Sequence changes in a minibinder for rice germin-like protein 8-14

The target was the cupin type-1 domain of germin-like protein 8-14 from Oryza sativa subsp. japonica.

Target sequence: HGLAAAGNTSNLIKAAVTPAFVGQFPGVNGLGISAARLDIAVGGVVPLHTHPAASELLFVTQGTVAAGFITSSSNTVYTRTLYAGDIMVFPQGLLHYQYNAGQSAAVALVAFSGPNPGLQITDYALFANNLPSAIVEKVTFLDDAQVK

Starting binder sequence: SEEELAEELFKEMEPPAKKIREIFQRALERAKENGDAEIEFTEEDLKELREILASREFQEAMKKLS

In silico complex, binder last:
């Protein structure tokens, strides 16, 4: 179950999400959670996104990950720089991100509070579909490149 | 200050965060011992993780962070 970068080696994100649990255990489907491995190459980013149906836990096993989320209650940004052994949480539905802040590959384990967290990536929703640019400009503060 | 508020909020996560870290750490250690490139959670790991994620303590902490 991938963030947009599953198996993607393009210049856009340089990150991959791989299931961390092989389905050899019959009880897994009834547990109501899901888990994955996150790999972020140097210069890689998991862009701003949300999981509408689950909260996310992230545990860094290798490298350095910068991560944050933005609250809905007060538009407050919470950020952390995470090293091996550190964890971060991302409450359900909130915009959040992770990127490699180090000079070597970063690896993290991820768990979601639901079996199917869903995914909406902000830039894909605004620019990588057939939503006309005139509508994007009308419903955001964006114009040609003037966002401050 | 905003830094003090953030620290206070994450402090409430410490008990569930400790248990979560132990589960993840065990899975990582098993993968290293077996020479596996893949990290696997056991059924017991996932049940413990599910309990934490469903707990009132975790859900209240998520509400406070939202």
């Amino acid at each position: 179950h991938g963030l947009a970068a599953a198996g993607n080696t393009s210049n856009l994100i340089k990150a991959a999400v791989t299931p961390a649990f092989v389905g050899q255990f019959p009880g897994v489907n009834g547990l109501g959670i899901s888990a994955a491995r996150l790999d972020i190459a140097v210069g890689g980013v998991v862009p701003l996104h949300t999981h509408p149906a689950a909260s996310e836990l992230l545990f860094v096993t290798q490298g350095t990950v910068a991560a944050g989320f933005i609250t809905s209650s007060s538009n407050t940004v919470y950020t952390r720089t995470l090293y091996a052994g550190d964890i971060m949480v991302f409450p359900q539905g909130l915009l959040h991100y992770q990127y490699n802040a180090g000079q070597s590959a970063a690896v993290a384990l991820v768990a979601f509070s639901g079996p199917n967290p869903g995914l909406q990536i902000t830039d894909y929703a605004l620019f990588a579909n057939n939503l006309p640019s005139a509508i994007v400009e009308k419903v955001t503060f964006l114009d040609d490149a003037q966002v401050k | 200050s905003e830094e003090e508020l953030a620290e206070e909020l994450f402090k409430e996560m410490e008990p569930p965060a400790k248990k979560i870290r132990e589960i993840f750490q065990r899975a990582l250690e098993r993968a290293k011992e077996n020479g596996d490139a893949e990290i696997e959670f056991t059924e017991e790991d996932l049940k413990e993780l599910r309990e934490i994620l469903a707990s009132r303590e975790f859900q209240e902490a998520m509400k406070k962070l939202s």

All structures and effects on binding described here were computed, and none was measured.

The first mutant carried p.Arg50Lys in the binder's second helix, where arginine lay against target Leu31 and Ile33 and hydrogen-bonded to the Leu31 backbone. Predicted affinity was essentially unchanged, so the starting binder remained the parent sequence. Lysine kept all these contacts, probably because it also offers a long stem with a hydrogen-bond donor at the tip.

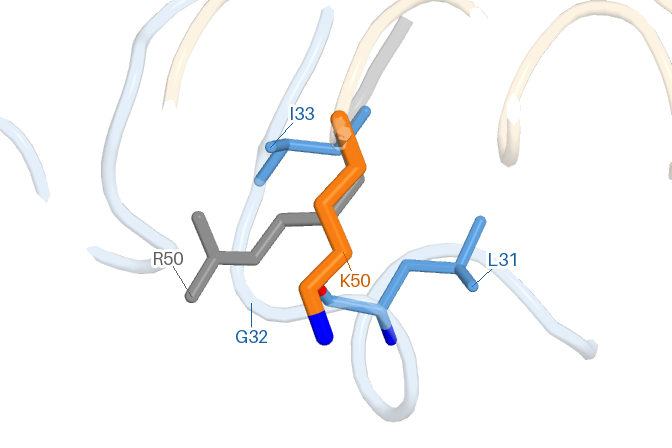
p.Arg50Lys beside target Leu31, Gly32 and Ile33, with the old side chain gray, the new one orange and target residues blue. Dashes in these pictures mark polar contacts in a single prediction; the description keeps to bonds found in a majority of the models.

The change p.Ile39Thr replaced a binder loop residue that rested on target Leu109. The mutant was about level by the score and was set aside. Threonine only grazed target Ala20, and binder Phe58 lost target Leu57, suggesting that the isoleucine contact contributed little.

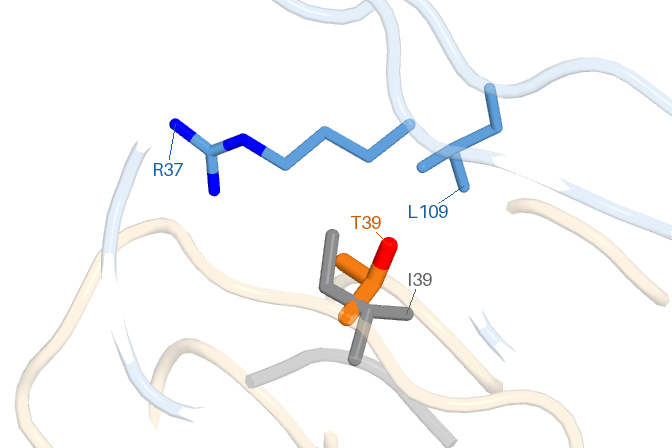
p.Ile39Thr with target Arg37 and Leu109.

In the binder's first helix, p.Ala6Ile enlarged a side chain touching target Tyr78. By the model, binding was about as likely as before, and alanine stayed. Isoleucine still met Tyr78, but binder Leu9 lost that ring while binder Leu65 gained target Pro91. The extra bulk seemed merely to redistribute contacts.

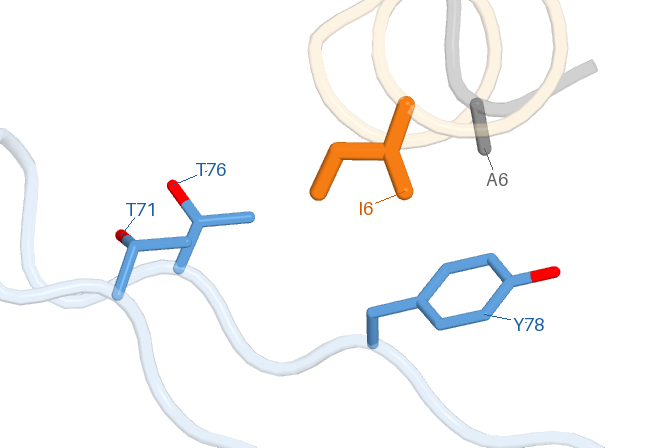
p.Ala6Ile with target Thr71, Thr76 and Tyr78.

Binder Leu9, also against target Tyr78, was shortened by p.Leu9Val. Predicted affinity held steady, and the change was not kept. Valine made no consistent target contact, so the leucine appeared dispensable in this parent sequence.

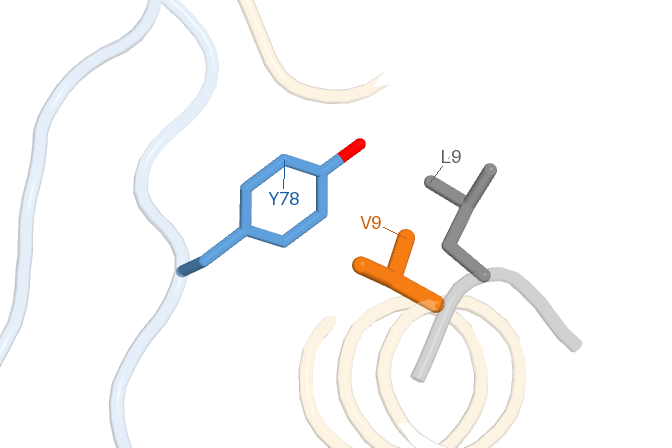
p.Leu9Val with target Tyr78.

The next mutant combined p.Leu46Ala and p.Leu53Met in the second helix. Binder Leu46 had touched target Val28, Leu31 and Ile33, and binder Leu53 had touched target Ile33, Leu57 and Ser113. The mutant was a better predicted binder and became the parent sequence. Ala46 gave up Val28, while Met53 kept its neighbors and added target Phe112. Binder Arg50 stopped packing on Leu31. Flexible methionine may have fitted this largely nonpolar patch better, but neither change was tried alone, so the gain could not be assigned.

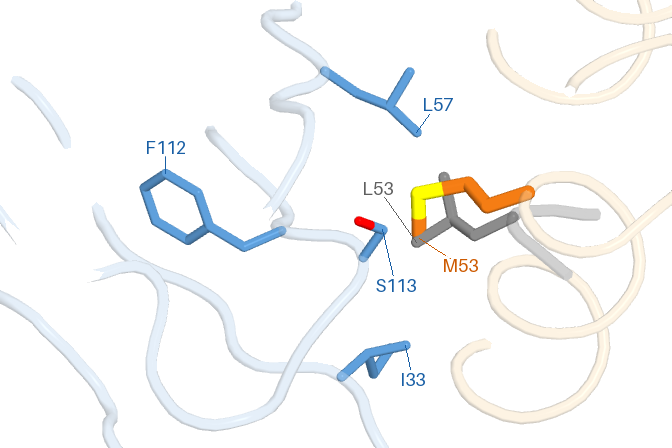
p.Leu53Met with target Ile33, Leu57, Phe112 and Ser113.

With p.Lys47Arg, a second-helix lysine leaning on target Leu31 was exchanged for another positive residue. The mutant was an equivalent predicted binder, and lysine was retained. Arginine scarcely reached Leu31, implying that this contact mattered little.

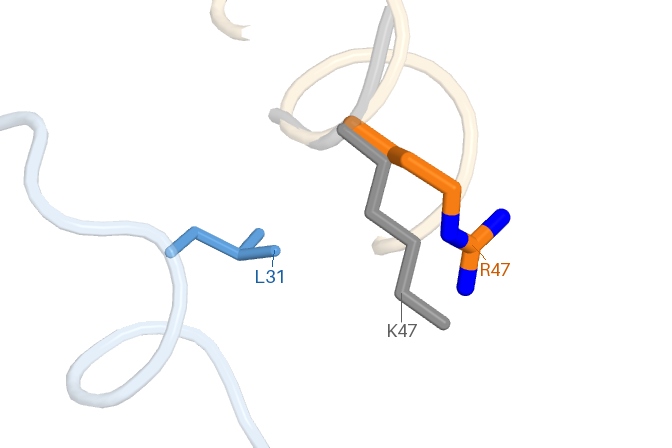
p.Lys47Arg with target Leu31.

The change p.Phe24Leu removed a first-helix ring that lay across target Leu57, Phe59 and Leu109. Predicted affinity fell, and the mutant was dropped. Leucine reached only Phe59. Binder Met53 also lost target Ile33 and Leu57, and binder Phe10 took over from Leu9 on target Tyr78. The broad ring was probably needed to span these hydrophobic strand residues and steady the packing nearby.

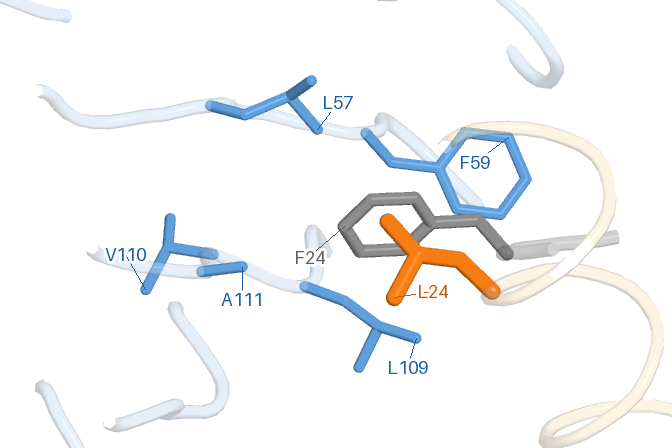
p.Phe24Leu with target Leu57, Phe59, Leu109, Val110 and Ala111.

Binder Arg21, which hydrogen-bonded from the first helix to the backbone of target Gly85, was replaced in p.Arg21Leu. This mutant was far less likely to bind, by the model, and was discarded. It could not be placed on the target with confidence, so no new contacts could be read. Leucine lacks arginine's reach, charge and hydrogen-bond donors, and any of these may have helped to position the helix.

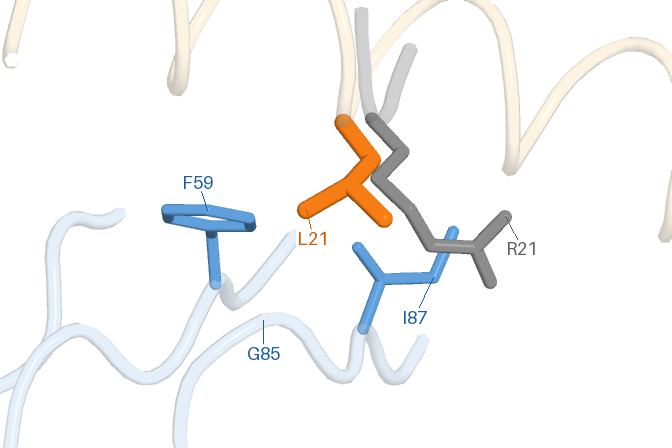
p.Arg21Leu, laid onto the parent sequence's pose, with target Phe59, Gly85 and Ile87.

The change p.Ala6Val returned to the binder alanine beside target Tyr78. The mutant was comparable by the score and was not adopted. Valine kept the Tyr78 contact, and binder Arg50 regained its packing on target Leu31. As with isoleucine, the site seemed to accept a larger aliphatic group without rewarding it.

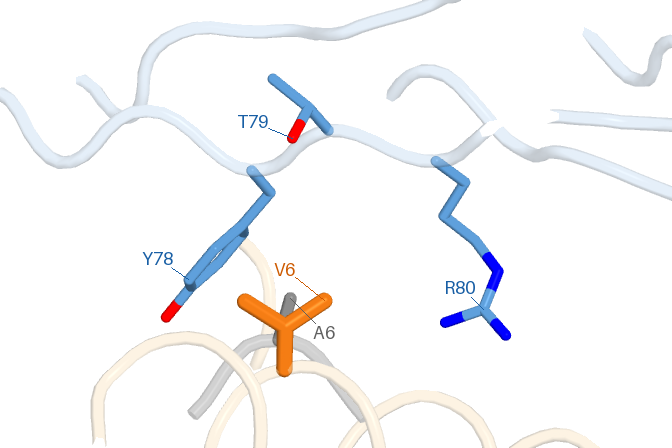
p.Ala6Val with target Tyr78, Thr79 and Arg80.

Further along the first helix, p.Leu28Val trimmed a residue that pressed on target Thr61. Predicted affinity rose, and this mutant became the parent sequence. Valine only brushed target Phe59, Thr61 and Leu109. A shorter side chain may have eased crowding, though the contacts did not explain the gain.

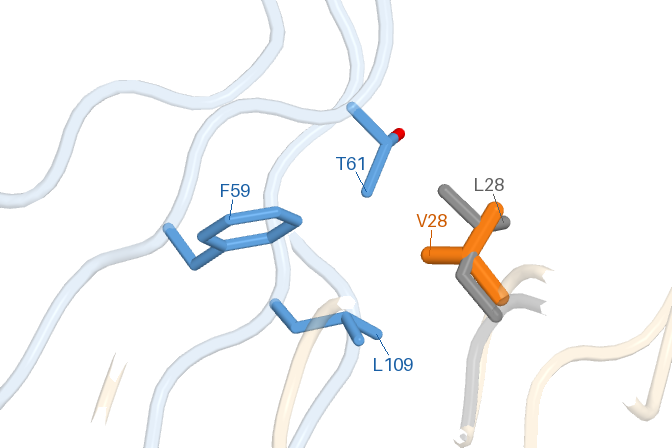
p.Leu28Val with target Phe59, Thr61 and Leu109.

In the binder's third helix, p.Leu65Phe put a ring where leucine had met target Phe69. The mutant was superior by the score and was carried forward. Phe65 lay against target Tyr78 instead. Binder Glu2 gained packing and a backbone-to-backbone hydrogen bond with target Thr79, and binder Ala6 reached target Arg80. Meanwhile, binder Ala17 drew away from target Ile87, and binder Arg21 lost its Phe59 contact and its Gly85 hydrogen bond. The aromatic pairing may have favored a shifted fit that anchored the binder's N-terminus. The Gly85 bond was evidently not essential in this fit.

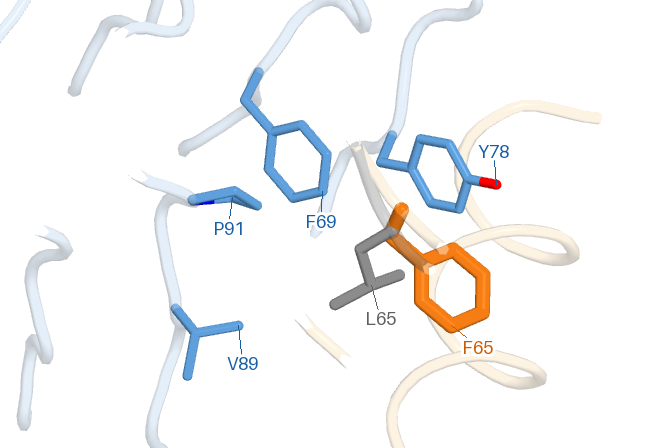
p.Leu65Phe with target Phe69, Tyr78, Val89 and Pro91.

The change p.Ala17Leu lengthened a first-helix residue that now hardly touched target Ile87. By the model, the mutant was more likely to bind, and it became the parent sequence. Leucine packed against Ile87, plausibly filling a hydrophobic gap. Binder Phe24 also gained Ile87 as Phe10 and Arg21 lost it. Binder Arg21 returned to target Phe59, Leu49 reached target Ile33, and Met13 left target Val89.

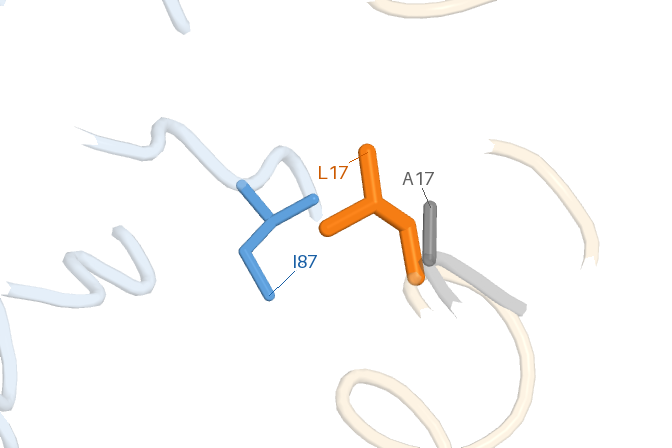
p.Ala17Leu with target Ile87.

Binder Met62, lying on target Val89 and Pro91 from the third helix, was shortened by p.Met62Val. The result was a poorer predicted binder, so methionine stayed. Valine held only Pro91. Binder Ser66 gained a backbone hydrogen bond to target Ser73, but binder Glu2 lost target Val77 and Thr79, including its hydrogen bond. Methionine's length probably bridged the two nonpolar residues and helped to hold the wider fit.

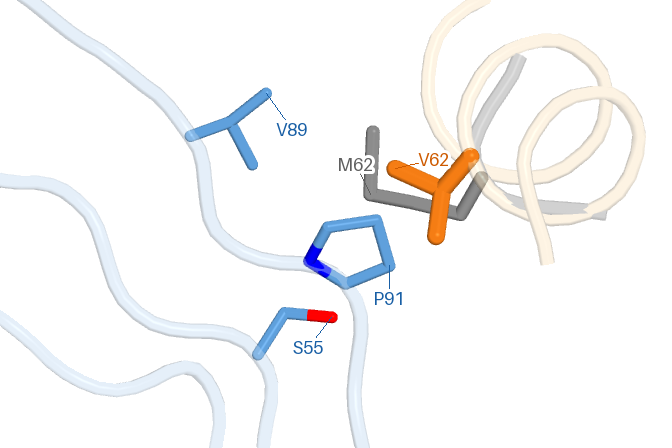
p.Met62Val with target Ser55, Val89 and Pro91.

In p.Gln25Leu, a polar first-helix residue against target Phe59 was made hydrophobic. Predicted affinity showed no clear movement, and glutamine was kept. Leucine made the same contact, suggesting that glutamine's carbon stem already supplied what the ring could use.

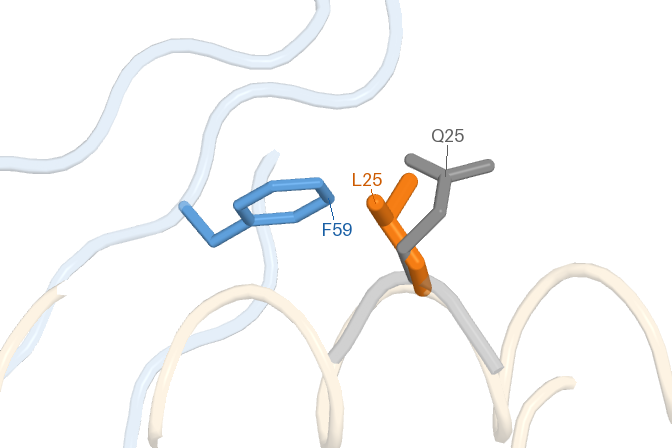
p.Gln25Leu with target Phe59.

The change p.Leu9Ile revisited binder Leu9, which by then touched both target Phe69 and Tyr78. The mutant was inferior by the score and was not taken forward. Isoleucine just skimmed Tyr78, and binder Glu2 again lost target Val77 and Thr79 with the hydrogen bond. New contacts from binder Glu2, Met13 and Phe65 to target Thr76, Val89 and Phe69, respectively, did not compensate. Valine, also branched near the backbone, had been tolerated earlier, so leucine's shape may have mattered only once the fit had shifted.

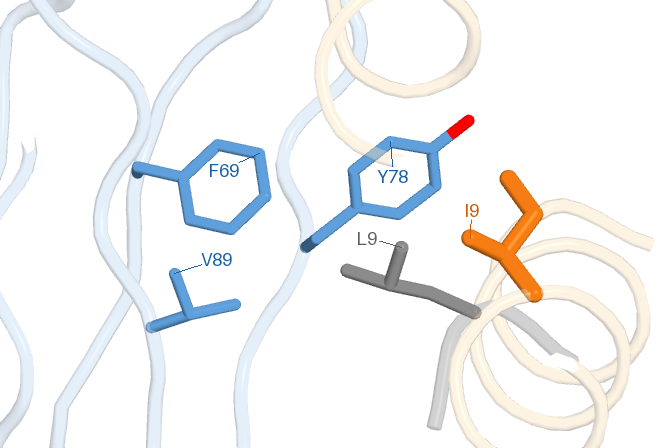
p.Leu9Ile with target Phe69, Tyr78 and Val89.

In a binder loop, p.Glu38Asp shortened an acidic residue that touched target Ala4. The mutant was neither a better nor a poorer predicted binder, and the parent sequence stood. Aspartate had no lasting target contact, so this interaction was probably peripheral.

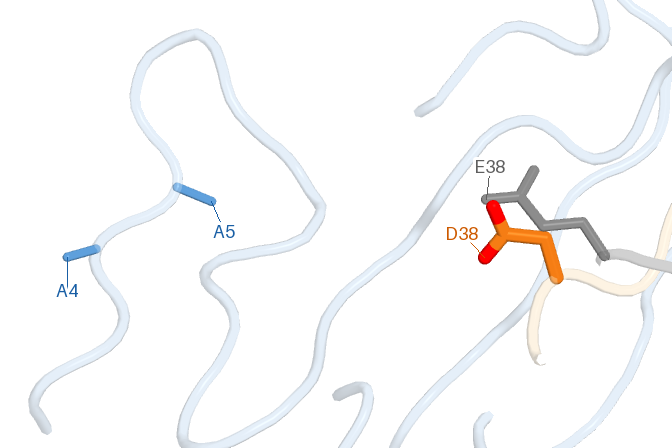
p.Glu38Asp with target Ala4 and Ala5.

The change p.Met53Gln placed an amide where binder methionine met target Leu57, Phe112 and Ser113. Predicted affinity fell, and methionine was retained. Glutamine kept Leu57 and Ser113 but lost Phe112. Binder Glu43, Arg50 and Phe58 also lost target Leu31, Gly32 and Val89, respectively. Since the two side chains are similar in length, polarity was the likely problem in this mostly hydrophobic site.

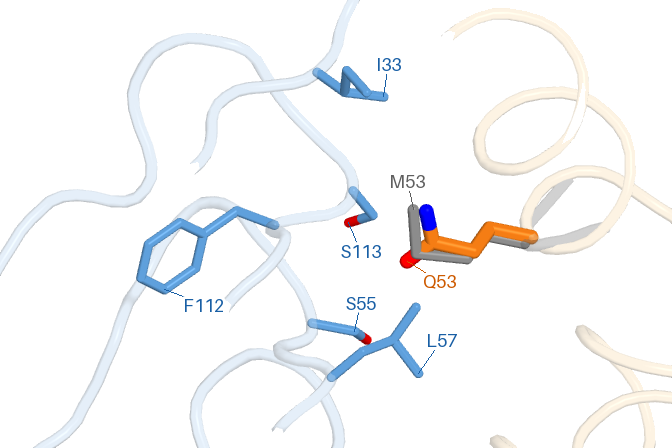
p.Met53Gln with target Ile33, Ser55, Leu57, Phe112 and Ser113.

With p.Glu38Ala, the binder glutamate beside target Ala4 lost its charge and most of its length. By the model, the mutant was about equally likely to bind, and it was not kept. Alanine touched target Leu3 and Ala4. Together with the aspartate result, this suggested that neither length nor charge mattered much here.

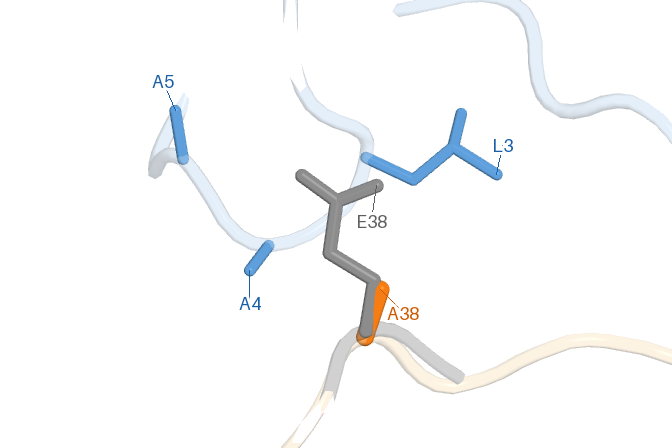
p.Glu38Ala with target Leu3, Ala4 and Ala5.

The best design overall carried p.Ala17Leu, p.Leu28Val, p.Leu46Ala, p.Leu53Met and p.Leu65Phe. It was a far better predicted binder than the starting sequence, and its interface was modelled with confidence.

Final binder sequence: SEEELAEELFKEMEPPLKKIREIFQRAVERAKENGDAEIEFTEEDAKELREIMASREFQEAMKKFS

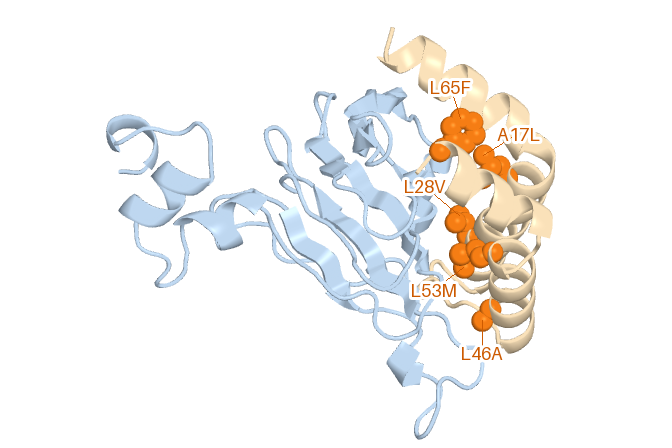
The whole final complex, with the target pale blue, the binder pale orange and side chains that differ from the start shown as orange spheres.

The predictions favored a binder that covered the target's hydrophobic strands with nonpolar side chains of well-matched shape. At the center, they favored leucine at binder position 17 against target Ile87, phenylalanine at 24 across target Leu57, Phe59, Ile87 and Leu109, and a long nonpolar residue at 53 reaching target Phe112. Around target Tyr78, they favored phenylalanine at binder position 65 and, alongside it, leucine at 9, in a fit that let the backbone of binder Glu2 bond to target Thr79. Methionine at 62 spanned target Val89 and Pro91. More bulk was not always preferred, since valine outperformed leucine at 28 and alanine served at 46 when paired with Met53.

Binder Phe10, Ile20, Phe41, Phe58 and Ser66 also contacted the target but were never varied. Positions 6, 25, 38, 39, 47 and 50 tolerated the changes tried without predicted benefit. The predictions argued against shrinking Phe24 or Met62, making position 53 polar, placing isoleucine at 9 in the final fit and, most strongly, replacing Arg21 with leucine.